Mutating a minibinder against a bacterial DUF4258 protein

A methionine lay on a strand of the target, a bacterial DUF4258 domain-containing protein, in a site that also held aromatic rings, histidines and arginines. A 75-residue minibinder met this surface with its first helix, third helix and terminal loop. All structures and binding outcomes described here were predicted by computer, not measured.

Target sequence: MKEIVQDQYGNTVYLTDERWAHIVKRHALLKDRKSDVLKTVRAGKRRQDAAHLDTFSYLKAFANLPFGYTHIKAIVIFREKDGKPNNFVMTAYPTTKR

Starting binder sequence: VRKLSRRERRRLRRRVLETLGSEQVRAPLAVALRAGGRAGVRAFLASPQFRELVKGIADDFRLYLKYLFSDESPQ

In silico complex, binder last:
């Protein structure tokens, strides 16, 4: 099973149940915020990683994050499979705007 | 499978340092400092919360390296 979203550029990105389970296990503050992680990909600010050009981050502000956090960042890997886009969420975590 | 250049290793190290010194750690550390000074910081660094945060950062770094060196996808 997987969730599928489109970012502001028309790219299709998926989040598998396996990836989501990993995110919750290692970033437990996000366990009730799956929709916010998806909104981060859908509407967040996208930036390409300087060291790995297939890697992009999406950053979006959210209210009521604990411990001084103000944003969620989602890390997405852009790949290709059988000539078709194959873009997936690798991880996500709470952070600030930096 | 491509071997990392010296420049690529520097970028990777910088990425790790940004993550470890990043807002993921700094934000709750600042909250702990404001709430309890040195004792607050010490309690945070000894806490299960900090331990789990470090594990999460380490696992994300491991995933980053995995996808840097492979064409794998979830599932």
């Amino acid at each position: 099973m997987k969730e599928i979203v489109q970012d502001q550029y028309g790219n299709t990105v998926y989040l598998t149940d396996e990836r989501w389970a990993h995110i919750v296990k290692r970033h437990a503050l996000l366990k009730d915020r799956k929709s916010d992680v998806l909104k981060t990909v859908r509407a967040g600010k996208r930036r390409q990683d300087a060291a790995h050009l297939d890697t992009f981050s999406y950053l979006k502000a959210f209210a009521n994050l604990p411990f001084g956090y103000t944003h969620i960042k989602a890390i997405v890997i852009f790949r290709e499979k059988d000539g078709k886009p194959n873009n997936f969420v690798m991880t996500a975590y709470p952070t600030t705007k930096r | 499978v491509r071997k990392l250049s010296r420049r690529e290793r520097r970028r990777l190290r910088r990425r790790v340092l940004e993550t470890l010194g990043s807002e993921q750690v700094r934000a709750p550390l600042a909250v702990a400092l404001r709430a309890g000074g040195r004792a607050g910081v010490r309690a945070f660094l000894a806490s299960p919360q900090f331990r789990e945060l470090v594990k999460g950062i380490a696992d994300d770094f491991r995933l980053y390296l995995k996808y840097l060196f492979s064409d794998e996808s979830p599932q």

The A27Y and P74S mutations were predicted to compromise affinity severely. In the binder's first helix, Ala27 had rested against target Gly68 and Tyr69, while Pro74 in the loop had lain on target Thr16 and Phe88. The variant could not be placed reliably, so its new contacts were unknown. Tyrosine may have been too large for so close an approach, or serine a poor substitute for the proline ring.

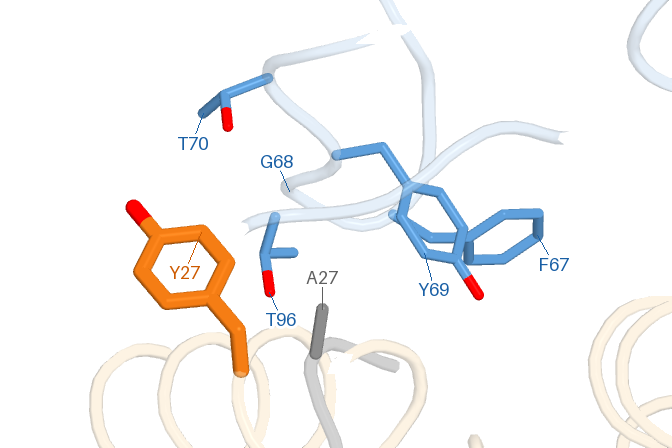
A27Y near target Gly68 and Tyr69, with the old side chain gray, the new one orange and target residues blue. Here and below, any dashes link polar atoms that lie close in one sampled model; the text counts only contacts that most of the models share.

K55P, Y67W and L68F, all in the binder's third helix, greatly weakened predicted binding and left no dependable model of the complex. Lys55 had only grazed target Arg26, but Tyr67 had nestled against target Ile77, Phe88 and Met90, and Leu68 against target His52. Proline tends to disrupt helices and the larger rings may have crowded the site, so several causes were plausible.

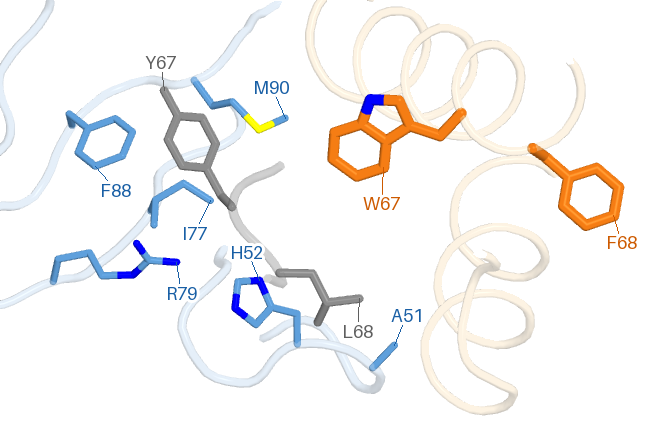
Y67W and L68F, superimposed on the earlier pose, near target His52, Ile77, Phe88 and Met90.

Predicted affinity after L53S stood below that of the starting design, still the best so far. Leucine and serine alike only brushed target Tyr69, so the contacts did not explain the loss. Perhaps leucine helped hold the binder's third helix in place.

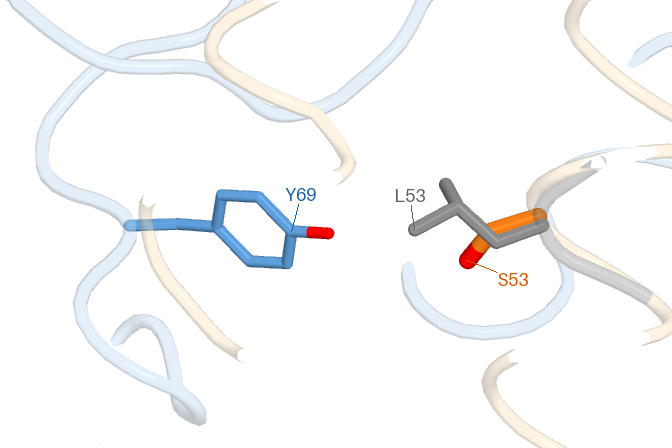
L53S beside target Tyr69.

Given Q24M, modelled binding rose, and the mutation was carried forward. Like glutamine, this first-helix methionine touched target Tyr93 and made a backbone hydrogen bond to target Tyr69, but it also reached target His27. A flexible, nonpolar side chain probably suited the space between those rings. Nearby, binder Leu20 settled on target Tyr93, and binder Glu23 left target Thr96 and Arg98 for a salt bridge with target Lys73.

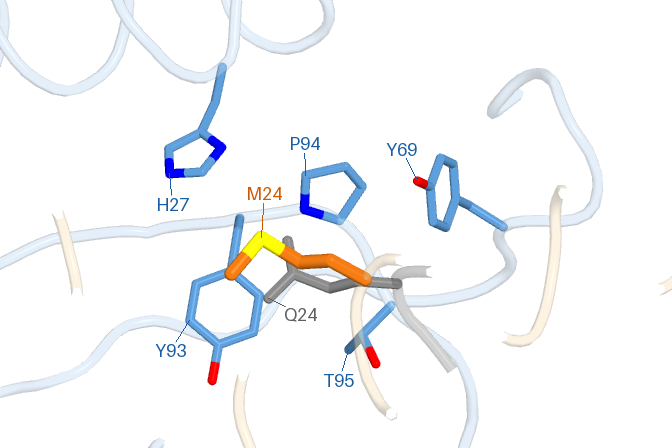
Q24M among target His27, Tyr69 and Tyr93.

Together, G56E, D59G and L68I were expected to strengthen the complex, and these third-helix mutations were kept. Where Gly56 had scarcely met target Arg26 and His27, glutamate lay against both and hydrogen-bonded to the histidine. Gly59 gave up the aspartate's salt bridge to target Arg26 and its contact with target His22, while Ile68 stayed on target His52. Elsewhere, binder Tyr67 gained a hydrogen bond to target Arg19, and binder Arg26 to target Thr96. The new contacts may have outweighed the lost ones, though no mutation could be credited alone.

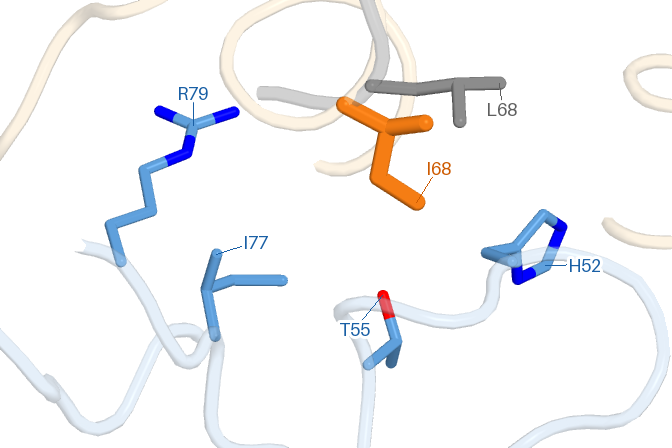
L68I near target His52, Thr55 and Ile77.

The L12N, E23K and S73I mutations sharply reduced computed affinity, with no trustworthy bound arrangement. Binder Leu12 had touched target His52, Glu23 had paired with target Lys73, and Ser73 in the binder's loop had hydrogen-bonded to target Asn86. Turning a salt bridge into a meeting of positive charges was a likely problem, although the other changes may have contributed.

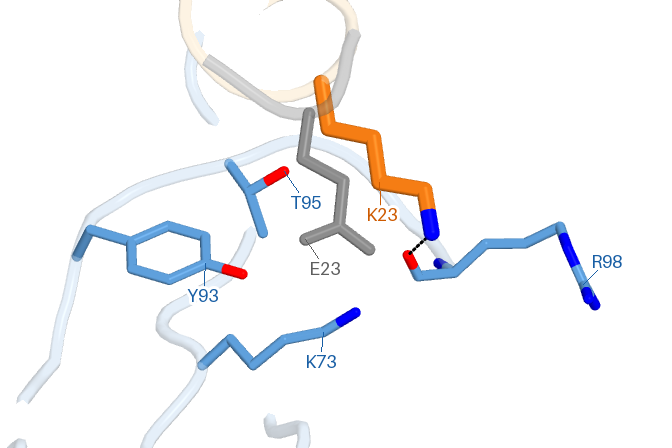
E23K near target Lys73, Tyr93, Thr95 and Arg98.

E23D, L63T and S73T in the binder strengthened predicted binding and joined the best design so far. The shorter Asp23 preserved the salt bridge to target Lys73 and the hydrogen bonds to target Tyr93 and Thr95. In the third helix, Thr63 kept leucine's contact with target Met90 and added a hydrogen bond to target Arg26. With both a methyl and a hydroxyl group, threonine may suit such a border between nonpolar and charged surface. Binder Thr73 stayed on target Phe88 but lost the hydrogen bond to target Asn86.

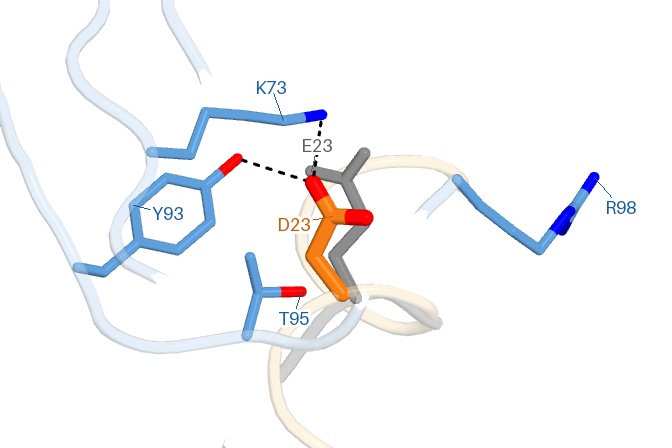
E23D near target Lys73, Tyr93 and Thr95.

Computed affinity after L20F, M24I and A27N fell far below that of the best design so far, and the binder's placement became uncertain. Leu20 and Met24 had shared target Tyr93, with Ala27 against target Gly68 and Tyr69. Added bulk or branching along this face of the first helix may have prevented it from seating.

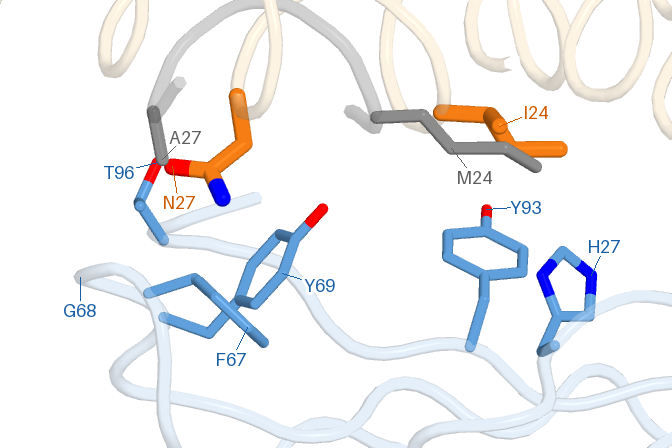
A27N and M24I near target His27, Gly68, Tyr69 and Tyr93.

With L20I, Q49D and I68V, predicted binding stayed about level, and the variant was not adopted. Ile20 drew back from target Tyr93, Asp49 in the third helix lost steady contact with target Phe67, and Val68 still touched target His52. Binder Tyr64 traded contact with target Thr55 for a hydrogen bond to the target's own Asp49. Either the lost contacts mattered little or the changes offset one another.

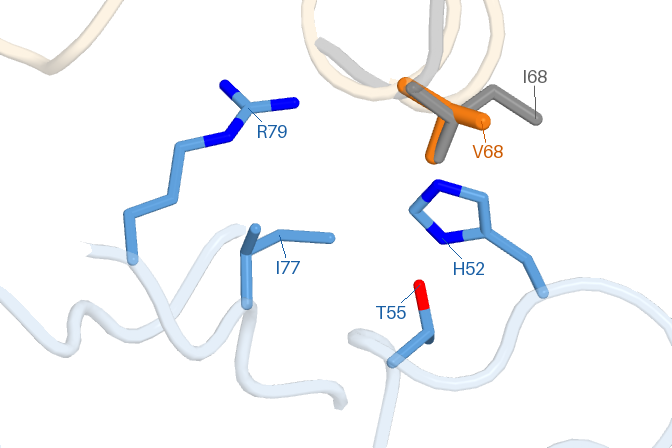
I68V near target His52, Thr55 and Ile77.

The pair D23I and M24W was expected to weaken the complex greatly, and no clear binding mode emerged. Isoleucine could not reproduce the aspartate's salt bridge to target Lys73, and tryptophan may have been too large and rigid for methionine's place between target His27 and Tyr93.

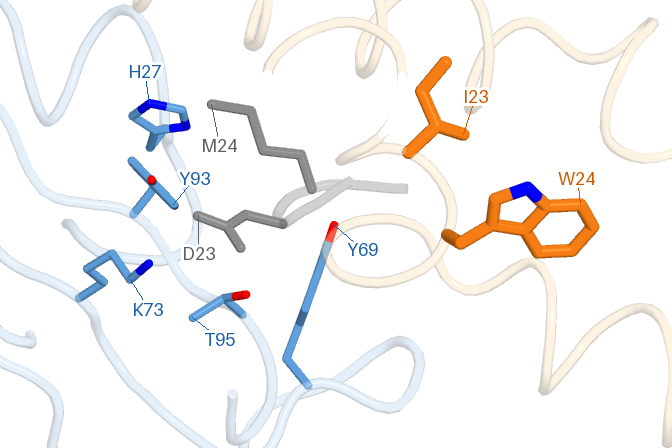
D23I and M24W, superimposed on the earlier pose, near target His27, Lys73 and Tyr93.

The V16I and Y64M mutations boosted predicted affinity, and both were retained. Neither residue at position 16, in the first helix, made steady contact with the target. Tyr64 had lain against target Thr55, Ile75 and Met90, and methionine kept the nonpolar Ile75 and Met90 as partners. Binder Ile68 now reached target Met90 too, while binder Arg26 lost its hydrogen bond to target Thr96. A pliable side chain may have let the third helix fit more closely, though an indirect effect of Ile16 remained possible.

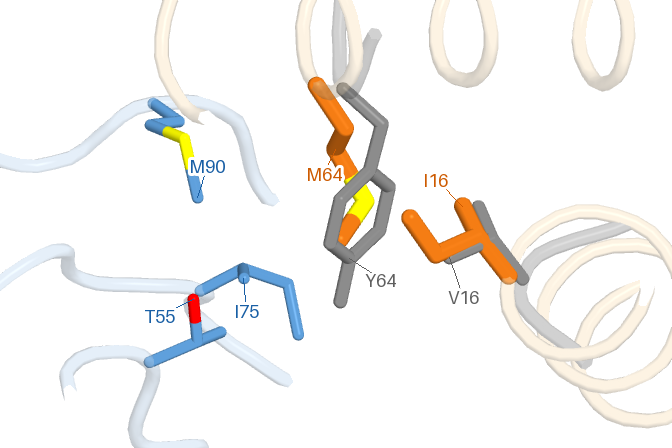
Y64M and V16I, shown with target Thr55, Ile75 and Met90.

R26W, Y67R and Q75R in the binder weakened modelled binding by a wide margin and left its position unresolved. Binder Arg26 had only skimmed target Thr96 and Arg98, and the terminal Gln75 had touched target Glu18. Tyr67 was more deeply engaged, against target Arg19, Phe88 and Met90. Replacing its ring with a positive charge near target Arg19 and Arg79 was a plausible cause.

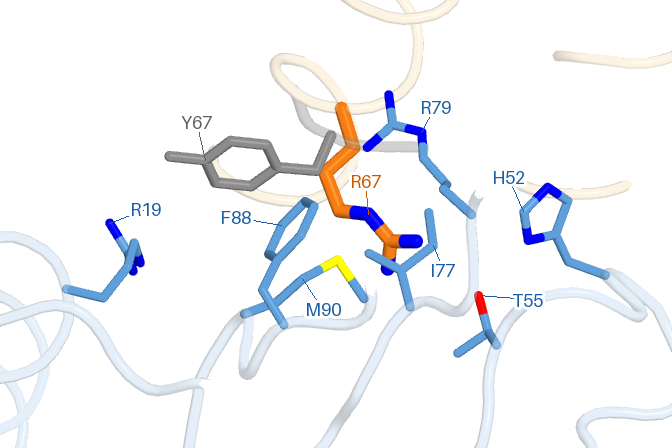
Y67R, superimposed on the earlier pose, near target Arg19, Arg79, Phe88 and Met90.

Predicted affinity after P28K, E56Q and I68F stood far below that of the best design so far. Lys28 remained on target Tyr69, and Gln56 hydrogen-bonded to the backbone of target Arg26 instead of to His27. Phe68 added target Thr55 and Ile77 to isoleucine's contacts. However, the binder's hold on a target loop loosened: Met24 lost its backbone hydrogen bond to target Tyr69, Ala27 left target Gly68, and Gln49 left target Phe67. Extra contact in one place may have come at the expense of the fit elsewhere.

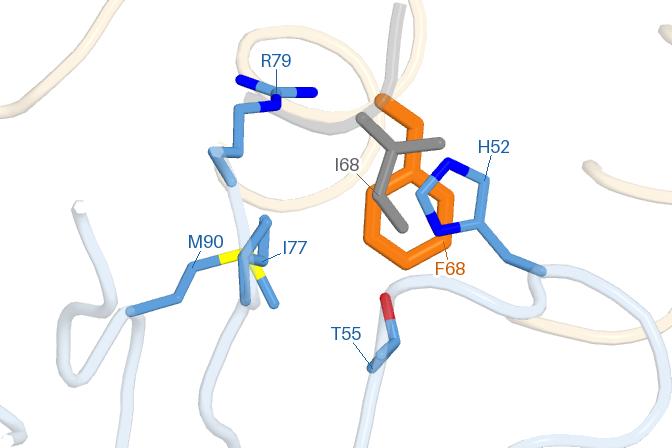
I68F among target His52, Thr55, Ile77 and Met90.

Given M24S, E72K and P74K, computed binding dropped steeply, without a credible docked structure. Serine probably could not span the distance Met24 had covered to target His27 and Tyr93. In the binder's loop, Glu72 had made a backbone hydrogen bond to target Arg79, and Pro74 had rested on target Tyr14, Thr16, Arg19 and Phe88. Lysines there may have been repelled by the arginines.

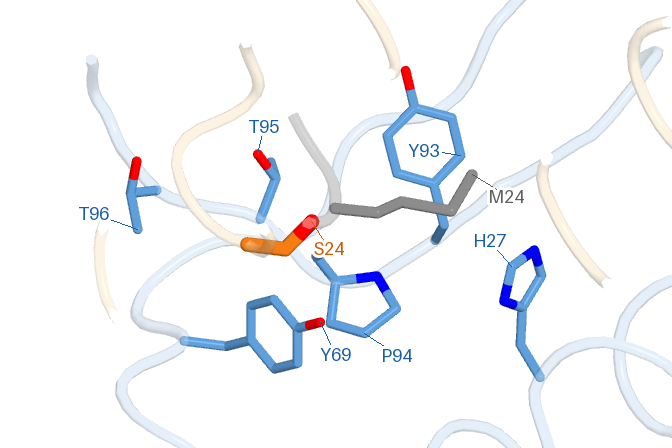
M24S, superimposed on the earlier pose, near target His27, Tyr69 and Tyr93.

A27N with E56T was expected to weaken the complex. Asn27 exchanged alanine's close fit on target Gly68 and Tyr69 for contact with target Thr96 and hydrogen bonds to the backbone of target Phe67 and Gly68. Thr56 still touched target Arg26 and His27 but lacked glutamate's hydrogen bond, and binder Asp60 no longer packed against that histidine. Polar groups must shed water to pair up, so the new hydrogen bonds may not have repaid these losses.

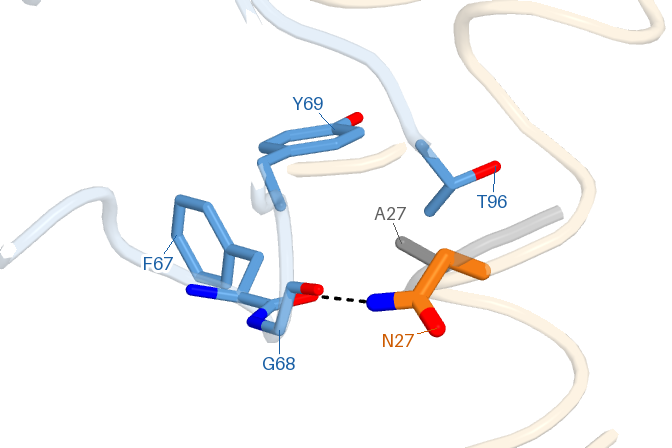
A27N near target Phe67, Gly68, Tyr69 and Thr96.

The R15H and E72D mutations left predicted affinity about the same and were not kept. In the first helix, His15 retained arginine's contact with target Ala51 and added a hydrogen bond to target Asp49, with no evident net benefit. Asp72 preserved both the negative charge and the backbone hydrogen bond to target Arg79, which may explain why it was tolerated.

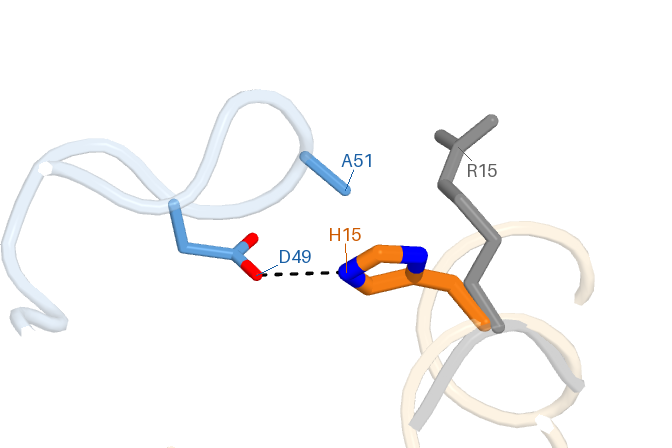
R15H beside target Asp49 and Ala51.

A27M, D60G and E72W in the binder greatly weakened predicted binding, and the complex could not be modelled with confidence. From the third helix, Asp60 had formed a salt bridge with target Arg26 and hydrogen bonds with target His27 and Thr91. Glycine has no side chain to maintain that network. Methionine may also have crowded target Gly68 and Tyr69, and tryptophan removed a negative charge near target Arg79.

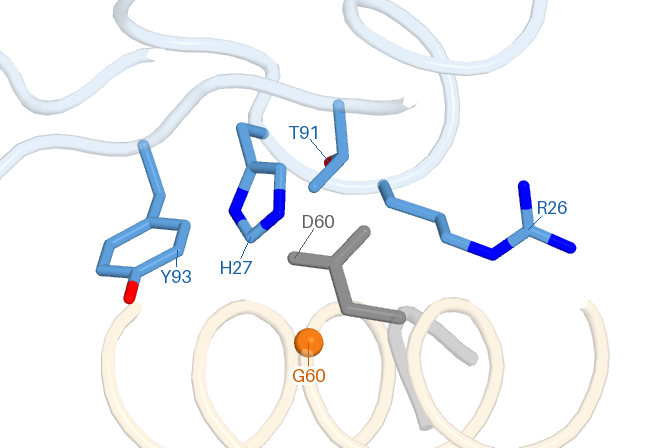
D60G near target Arg26, His27 and Thr91.

Computed affinity after R15E and Q49H stood roughly level with that of the best design so far, which was retained. Glu15 made only glancing contact with target Ala51, where arginine had rested, and His49 took over glutamine's contact with target Phe67. Both binder positions again appeared tolerant of change.

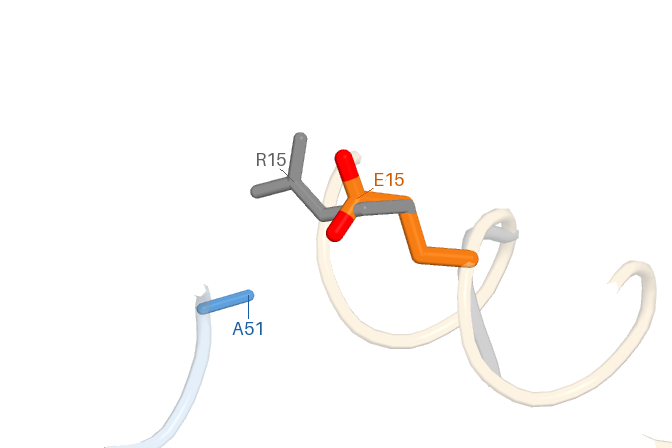
R15E beside target Ala51.

The best design overall carried V16I, E23D, Q24M, G56E, D59G, L63T, Y64M, L68I and S73T. It was predicted to bind far better than the starting design, and its interface was modelled with confidence.

Final binder sequence: VRKLSRRERRRLRRRILETLGSDMVRAPLAVALRAGGRAGVRAFLASPQFRELVKEIAGDFRTMLKYIFSDETPQ

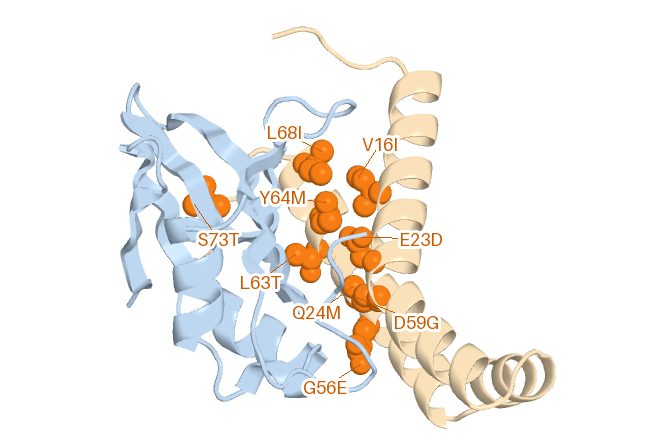
The final complex, with the target pale blue, the binder pale orange and side chains that differ from the start as orange spheres.

On the binder's first helix, the predictions favored an acidic residue at position 23 facing target Lys73, methionine at 24 between target His27 and Tyr93, and a small alanine at 27 against target Gly68 and Tyr69. On the third helix, they favored Glu56, Asp60 and Thr63 as polar partners for target Arg26 and His27, followed by a flexible Met64, an aromatic Tyr67 and a modest aliphatic residue at 68 around target Met90. In the loop, they favored keeping an acidic residue at 72 near target Arg79 and proline at 74 against target Phe88. Only Q24M was isolated as a predicted gain, so the other preferences were inferred from combined mutations.

Binder positions 15 and 49 seemed to allow some freedom. The predictions disfavored variants that enlarged position 27, put phenylalanine at 68, removed the acids at 23, 56 or 60, replaced Leu53 with serine, or brought positive charge toward the target's Lys73, Arg19 and Arg79.